Client: The target is the transferrin-binding protein-like solute binding protein from an unclassified Mesorhizobium, and the binder is a nanobody. Residues are numbered straight along each chain.
Target sequence: MTATVDGKPWAASFAQGTTLDVGGKPVLNLSGTQQGSPTMTFNAMLALKKPGDYVGAYQFGGGFPGNAGNFNILDSGAMVGHVRFKTGEVVIDKYDAATNTVSGHFSASGKDDDGKESVVKDGAFSGILVGPQ
Starting nanobody: QVQLVESGGGLVQPGGSLRLSCAASGIYFVILQMGWYRQAPGKQRELVARSLNRRNADYADSVKGRFTISRDNDKSTVYLQMNSLKPEDTAVYYCNIYIFDIEDDDFRHSWGQGTQVTVSS
How does the starting design sit?

Consultant: Every structure here is a model, and any talk of stronger or weaker binding is a computed forecast, not a laboratory result. In that model, the nanobody's three CDR loops lie across a strand-rich face of the target. In CDR1, Val30 rests against the target's Leu20 and Val22. In CDR2, Leu52 meets Phe14, and Arg54 hydrogen-bonds to the backbone of Gln133. CDR3 does most of the work: Phe100 and Ile102 cover greasy ground around Met45 and Phe64, while Asp105 forms a salt bridge with Arg84. This design is the first parent, meaning the best so far; each round edits the current parent.

Client: Round one makes Ile31Tyr/Asp104Glu/Asp106Asn. What were those residues doing?

Consultant: Ile31, in CDR1, gives a backbone hydrogen bond to the target's Gln133. In CDR3, Asp104 gives one to Arg84, and Asp106 hydrogen-bonds to Asn70 and His82 while lying against Arg84. The triple variant comes out behind in the prediction, so the parent stays. Tyr31 keeps its backbone bond, but Glu104 loses its contact and Asn106 only grazes His82 and Arg84. A plausible reason is that Asn lacks the negative charge that suits a basic arginine, though the three substitutions can't be separated.

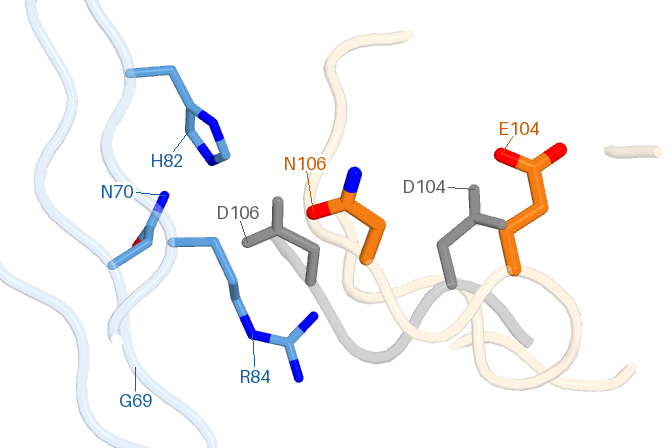
Asp106Asn and Asp104Glu in close-up, with the old side chains gray, the new ones orange, and the target's Gly69, Asn70, His82 and Arg84 blue. Here and below, any dashes link polar atoms that lie close in one sampled model; some don't hold up in repeat predictions, and the text doesn't count them.

Client: Round two is a single substitution, Val30Ala.

Consultant: Val30 is the CDR1 residue against the target's Leu20 and Val22. Trimming it leaves the predicted binding about level, and the parent is kept. Ala30 still touches Val22 but not Leu20. The smaller side chain is still nonpolar, which may be enough here.

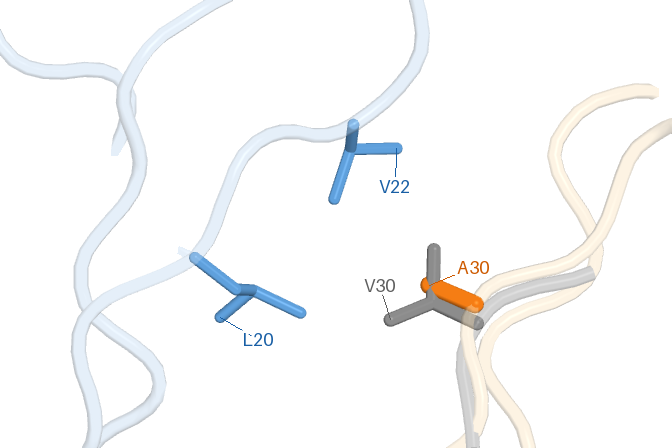
Val30Ala in close-up, beside the target's Leu20 and Val22.

Client: Round three combines Val30Phe/Leu52Ile/Asp105Gln.

Consultant: Val30 touches Leu20 and Val22 of the target. Leu52 meets Phe14 and gives a backbone hydrogen bond to Gln16. Asp105 has the salt bridge with Arg84, a hydrogen bond to the backbone of Phe64, and contact with Gly63. Together, the changes score on a par with the parent, which remains. Phe30 keeps Val22, Ile52 reaches Phe14 and Thr33, and Gln105 touches Phe64 without the salt bridge. Gains and losses may cancel out, but the combination can't show which matter.

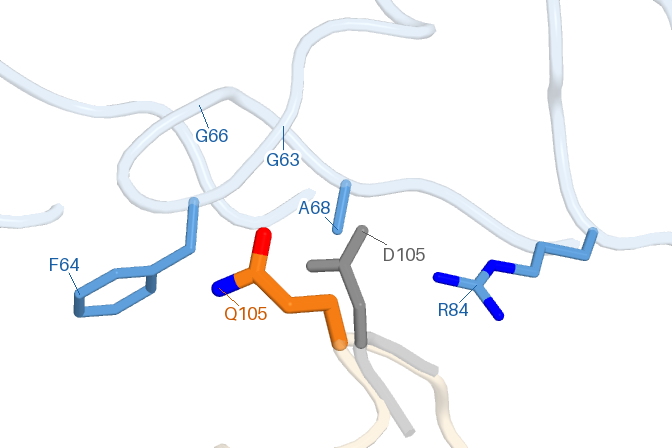
Asp105Gln in close-up, with the target's Gly63, Phe64, Gly66, Ala68 and Arg84.

Client: Round four is Arg54Ala/Asp105Gly/His109Gly, three cuts at once.

Consultant: Arg54 holds the backbone of the target's Gln133, Asp105 has its salt bridge with Arg84, and His109, late in CDR3, lies against Leu74. Despite the cuts, the predicted outcome is about even, and the parent is unchanged. Ala54 hardly reaches Gln133, Gly109 has no lasting contact, and Gly105 keeps only its backbone hydrogen bond to Arg84. The inference is that these side chains, charged ones included, add little net benefit as a set, perhaps because burying charge has its own cost.

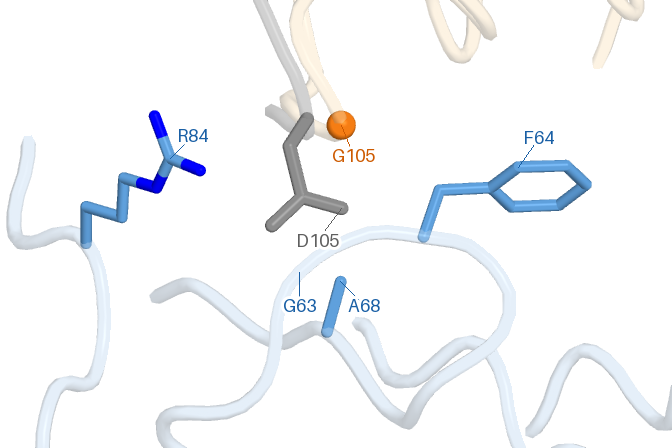
Asp105Gly in close-up, with the target's Gly63, Phe64, Ala68 and Arg84.

Client: Round five is Tyr98Phe alone, which removes one hydroxyl.

Consultant: Tyr98, in CDR3, hydrogen-bonds to the target's Asn43, Asn70 and Asn72 and lies against the first and last of them. Without the hydroxyl, the design is expected to be a stronger binder, and it becomes the new parent. Phe98 touches only Asn43, so the contact list doesn't explain the gain. One possibility is that the hydrogen bonds did not repay the cost of burying a polar group.

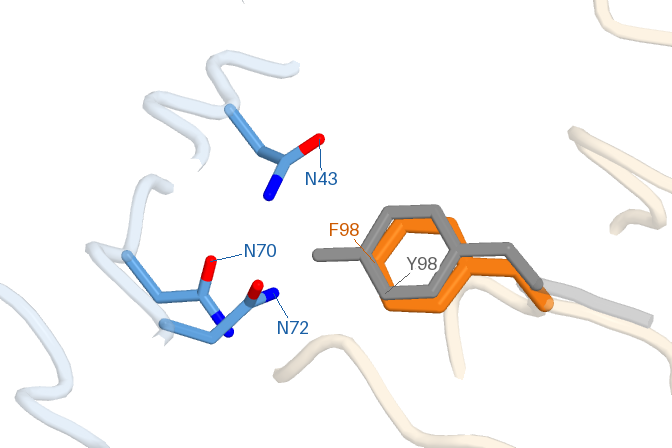
Tyr98Phe in close-up, with the target's Asn43, Asn70 and Asn72.

Client: Round six takes that parent and makes Val30Leu/His109Gly.

Consultant: In this parent, Val30 touches the target's Val22, and His109 rests against Leu74. The pair underperforms in silico, and the parent holds. Leu30 still meets Val22, while Gly109 just reaches Met79. Losing the histidine side chain may contribute, but His109Gly was also part of the level result in round four, so the blame stays shared.

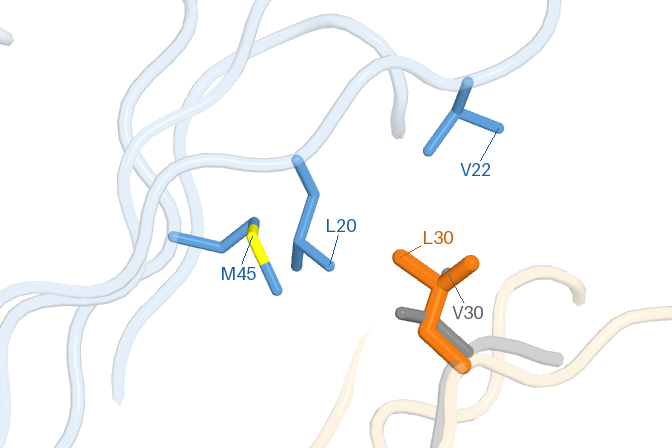
Val30Leu in close-up, with the target's Leu20, Val22 and Met45.

Client: Round seven changes CDR3 in three places: Phe98His/Asp105Ser/Phe107Tyr.

Consultant: Phe98 touches the target's Asn43. Asp105 has the salt bridge with Arg84 and a hydrogen bond to the backbone of Phe64. Phe107 lies along a stretch from Asn43 to Met45 and against Gly69 and Asn70. The trio outperforms the parent in silico and replaces it. His98 makes only slight contact, and Ser105 gives up the salt bridge but keeps its bond to Phe64. Tyr107 gains hydrogen bonds to Asn29 and to the backbone of Ala44 and Met45. Its added hydroxyl is a reasonable candidate for the gain, though no variant isolates it.

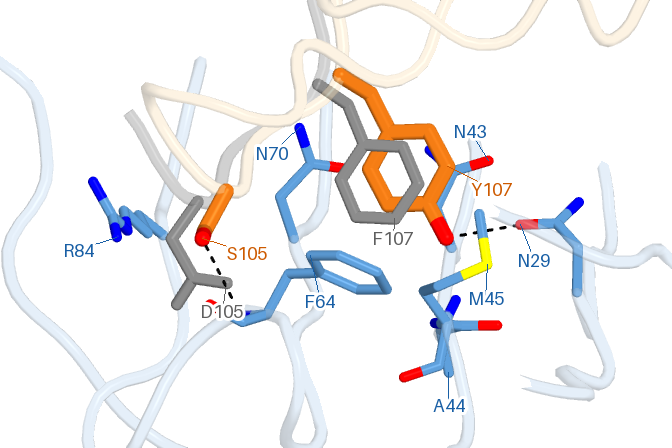
Phe107Tyr and Asp105Ser in close-up, with the target's Asn29, Asn43, Ala44, Met45, Phe64, Asn70 and Arg84.

Client: Round eight is Ser105Gly on the new parent.

Consultant: Ser105 sits against the target's Gly63 and hydrogen-bonds to the backbone of Phe64. Removing its side chain makes no real difference to the prediction, so the parent stays. Gly105 offers a backbone hydrogen bond to Arg84 instead, which may make up for the lost one.

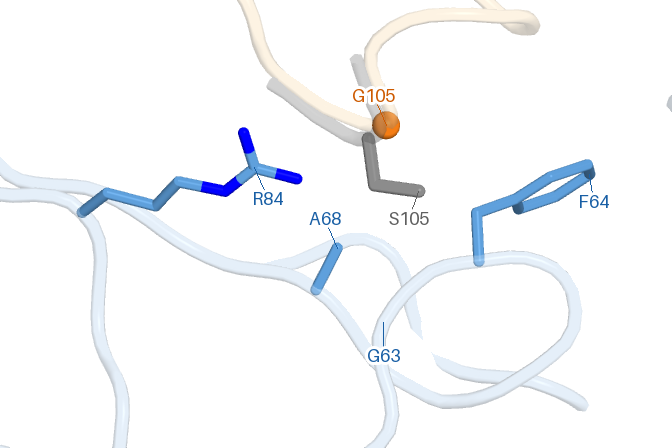
Ser105Gly in close-up, with the target's Gly63, Phe64, Ala68 and Arg84.

Client: Round nine is Gln33Ile/Leu52Phe.

Consultant: Gln33, in CDR1, only brushes the target's Gln16. Leu52, in CDR2, meets Phe14 and gives a backbone hydrogen bond to Gln16. This pair scores above the parent and takes its place. The nanobody also shifts in its modelled pose. Phe52 now covers Phe14, Thr33 and Gln35, while Ile33 comes only lightly near Leu74. The larger aromatic surface at 52 probably helps, but the second substitution and the shift share the credit.

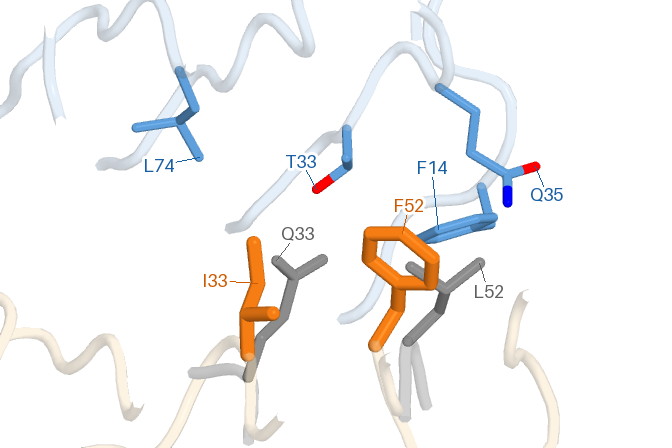
Leu52Phe and Gln33Ile in close-up, the old binder laid onto the new pose, with the target's Phe14, Thr33, Gln35 and Leu74.

Client: Round ten is Phe29Tyr/Asn96Asp.

Consultant: In the shifted pose, Phe29 of CDR1 gives a backbone hydrogen bond to the target's Gln133, and Asn96 of CDR3 lies against Gly77. The double variant is expected to be a weaker binder, so the parent remains. The pose moves again, and both positions lose their contacts. Asp96 adds a negative charge where a neutral residue had fitted, which may hurt, but the two effects are tangled together.

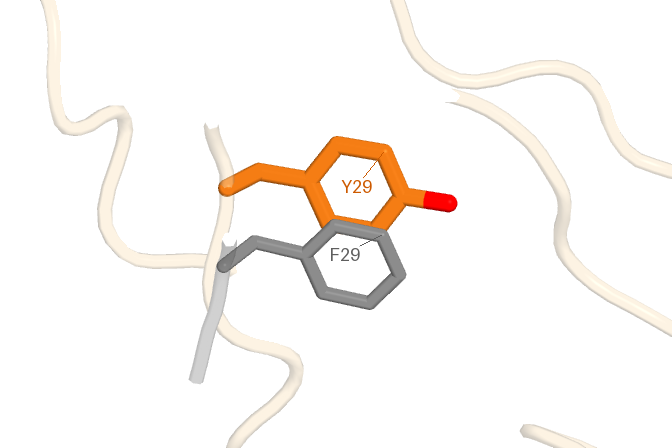
Phe29Tyr in close-up, the old binder laid onto the new pose, with no target residue near enough to be drawn.

Client: Round eleven is Tyr28Thr/Tyr107Phe.

Consultant: Tyr28, in CDR1, touches the target's Val22. Tyr107 now sits against Asn72, Leu74 and Met79. The pair comes out behind the parent, which is kept. Thr28 loses its contact, and the pose shifts. Phe107 returns to the stretch around Asn43 to Met45 and gives a backbone hydrogen bond to Asn70. Losing the aromatic ring at 28 or the hydroxyl at 107 could be responsible; this round can't say which.

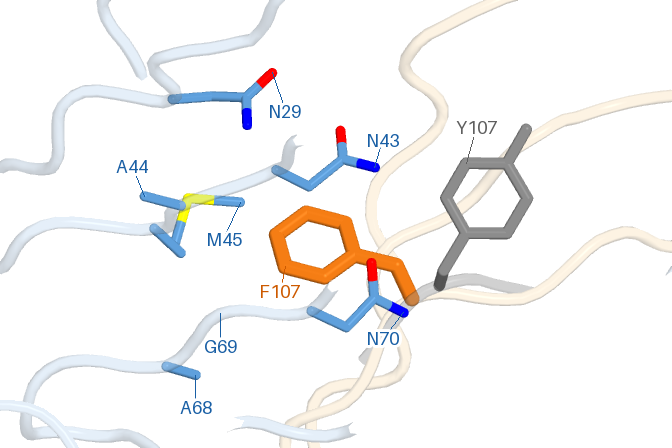
Tyr107Phe in close-up, with the target's Asn29, Asn43, Ala44, Met45, Ala68, Gly69 and Asn70.

Client: Round twelve is Tyr28Ser/Arg54Met.

Consultant: Tyr28 touches the target's Val22, and Arg54 hydrogen-bonds to the backbone of Gln133. Neither new side chain keeps a lasting contact, yet the prediction is about level and the parent stands. Val30 picks up Leu20, which may offset part of the loss.

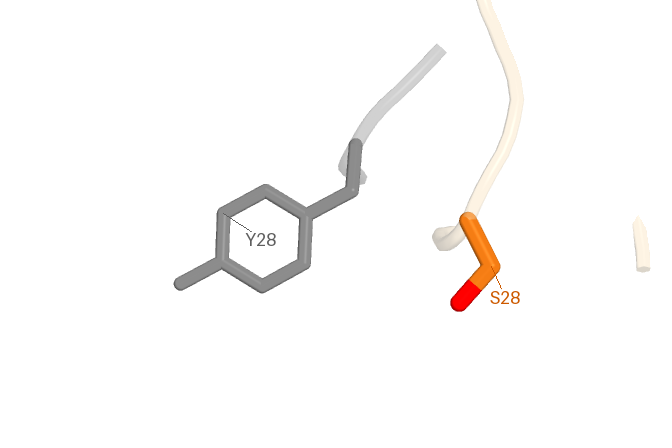
Tyr28Ser in close-up, the old binder laid onto the new pose, with no target residue near enough to be drawn.

Client: Round thirteen is Ile31Leu/Tyr107Phe.

Consultant: Ile31 gives its backbone hydrogen bond to the target's Gln133, and Tyr107 rests on Asn72, Leu74 and Met79. This version scores below the parent, which stays. Leu31 keeps the backbone bond, while Phe107 moves back towards Asn43 to Met45 as the pose shifts. Tyr107Phe is common to this round and round eleven, so the lost hydroxyl is a suspect, but neither round tests it alone.

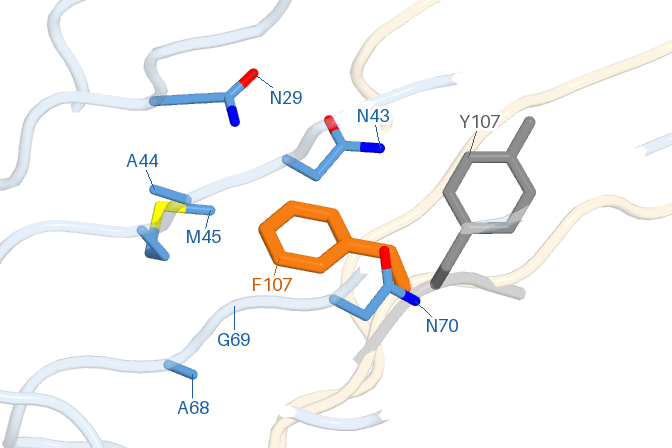
Tyr107Phe in close-up, in the variant that also has Ile31Leu, with the target's Asn29, Asn43, Ala44, Met45, Ala68, Gly69 and Asn70.

Client: Round fourteen is Arg54Ala/Tyr107Ala.

Consultant: Arg54 bonds to the backbone of the target's Gln133, and Tyr107 covers Asn72, Leu74 and Met79. Even with both side chains cut back, the predicted score hardly moves, and the parent is retained. Ala54 makes no lasting contact, and Ala107 only skims the surface. New hydrogen bonds from Asp58 to Gln35 and from Asn96 to the backbone of Gly77 may compensate.

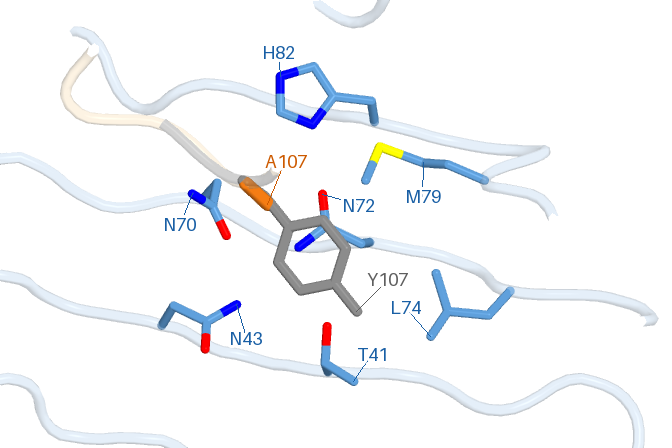
Tyr107Ala in close-up, with the target's Thr41, Asn43, Asn70, Asn72, Leu74, Met79 and His82.

Client: Round fifteen is Tyr107Asn alone.

Consultant: The same tyrosine contacts are at stake: the target's Asn72, Leu74 and Met79. The variant is predicted to match the parent, which stays. Asn107 touches Asn72 and hydrogen-bonds to Asn70, so a small polar side chain seems able to replace the ring's contacts with a polar one.

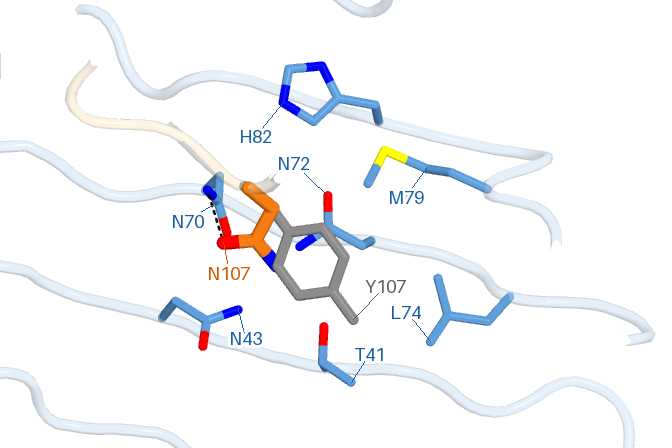
Tyr107Asn in close-up, with the target's Thr41, Asn43, Asn70, Asn72, Leu74, Met79 and His82.

Client: Round sixteen is Leu32Arg/His98Asp.

Consultant: Leu32, in CDR1, lies loosely near the target's Asn29, Ser31 and Asn43. His98 sits against Leu74 and Gly77 and hydrogen-bonds to the backbone of Gly77. The pair falls far below the parent in the prediction and is dropped. Arg32 does gain hydrogen bonds to Thr33 and Asn43, but Asp98 loses nearly everything. Putting charges at two neutral or weakly basic positions is a likely cause, though the shares are unknown.

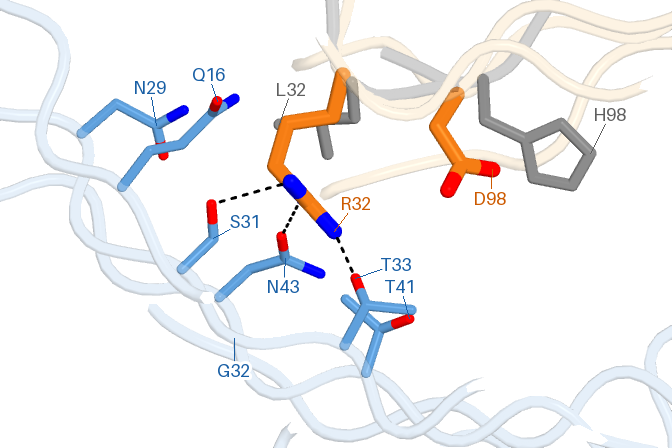
Leu32Arg and His98Asp in close-up, with the target's Gln16, Asn29, Ser31, Gly32, Thr33, Thr41 and Asn43.

Client: Which design is best overall, then?

Consultant: The round nine design. It carries Gln33Ile, Leu52Phe, Tyr98His, Asp105Ser and Phe107Tyr relative to the start, and is predicted to be a far stronger binder than the starting design.
Final nanobody: QVQLVESGGGLVQPGGSLRLSCAASGIYFVILIMGWYRQAPGKQRELVARSFNRRNADYADSVKGRFTISRDNDKSTVYLQMNSLKPEDTAVYYCNIHIFDIEDSDYRHSWGQGTQVTVSS

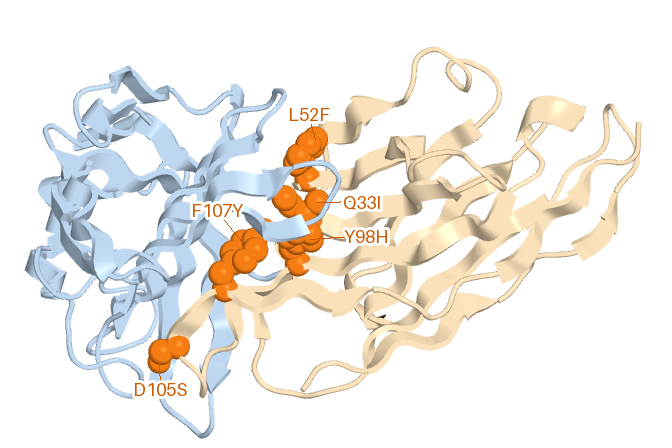
The whole final complex, with the target pale blue, the binder pale orange, and the side chains that differ from the start shown as orange spheres.

Client: What does this target want from a binder?

Consultant: The predictions favor a nonpolar core with selected polar contacts around it. In the final model, Ile102 fills the greasy patch of the target's Leu20, Val22, Met45 and Phe64, with Phe100 alongside at Met45. Position 52 favors a large aromatic against Phe14, although Phe52 arrived together with Ile33. Position 30 accepts small or aromatic nonpolar residues. At 98, dropping tyrosine's hydroxyl helps on its own; histidine works in the best design, while aspartate belongs to the worst pair. Asp104 and Asp106 are best left alone near Arg84, since changing them alongside Ile31 is predicted to cost binding. Position 105 is forgiving and does not need its salt bridge. Arg54 also looks dispensable, as both variants without it score level. At 107, tyrosine, asparagine and alanine come out similar, whereas phenylalanine appears only in weaker pairs in the final pose. What to avoid, with the doubt that paired changes leave, is new charge at 32, 96 or 98, and counting hydrogen bonds as proof of a gain.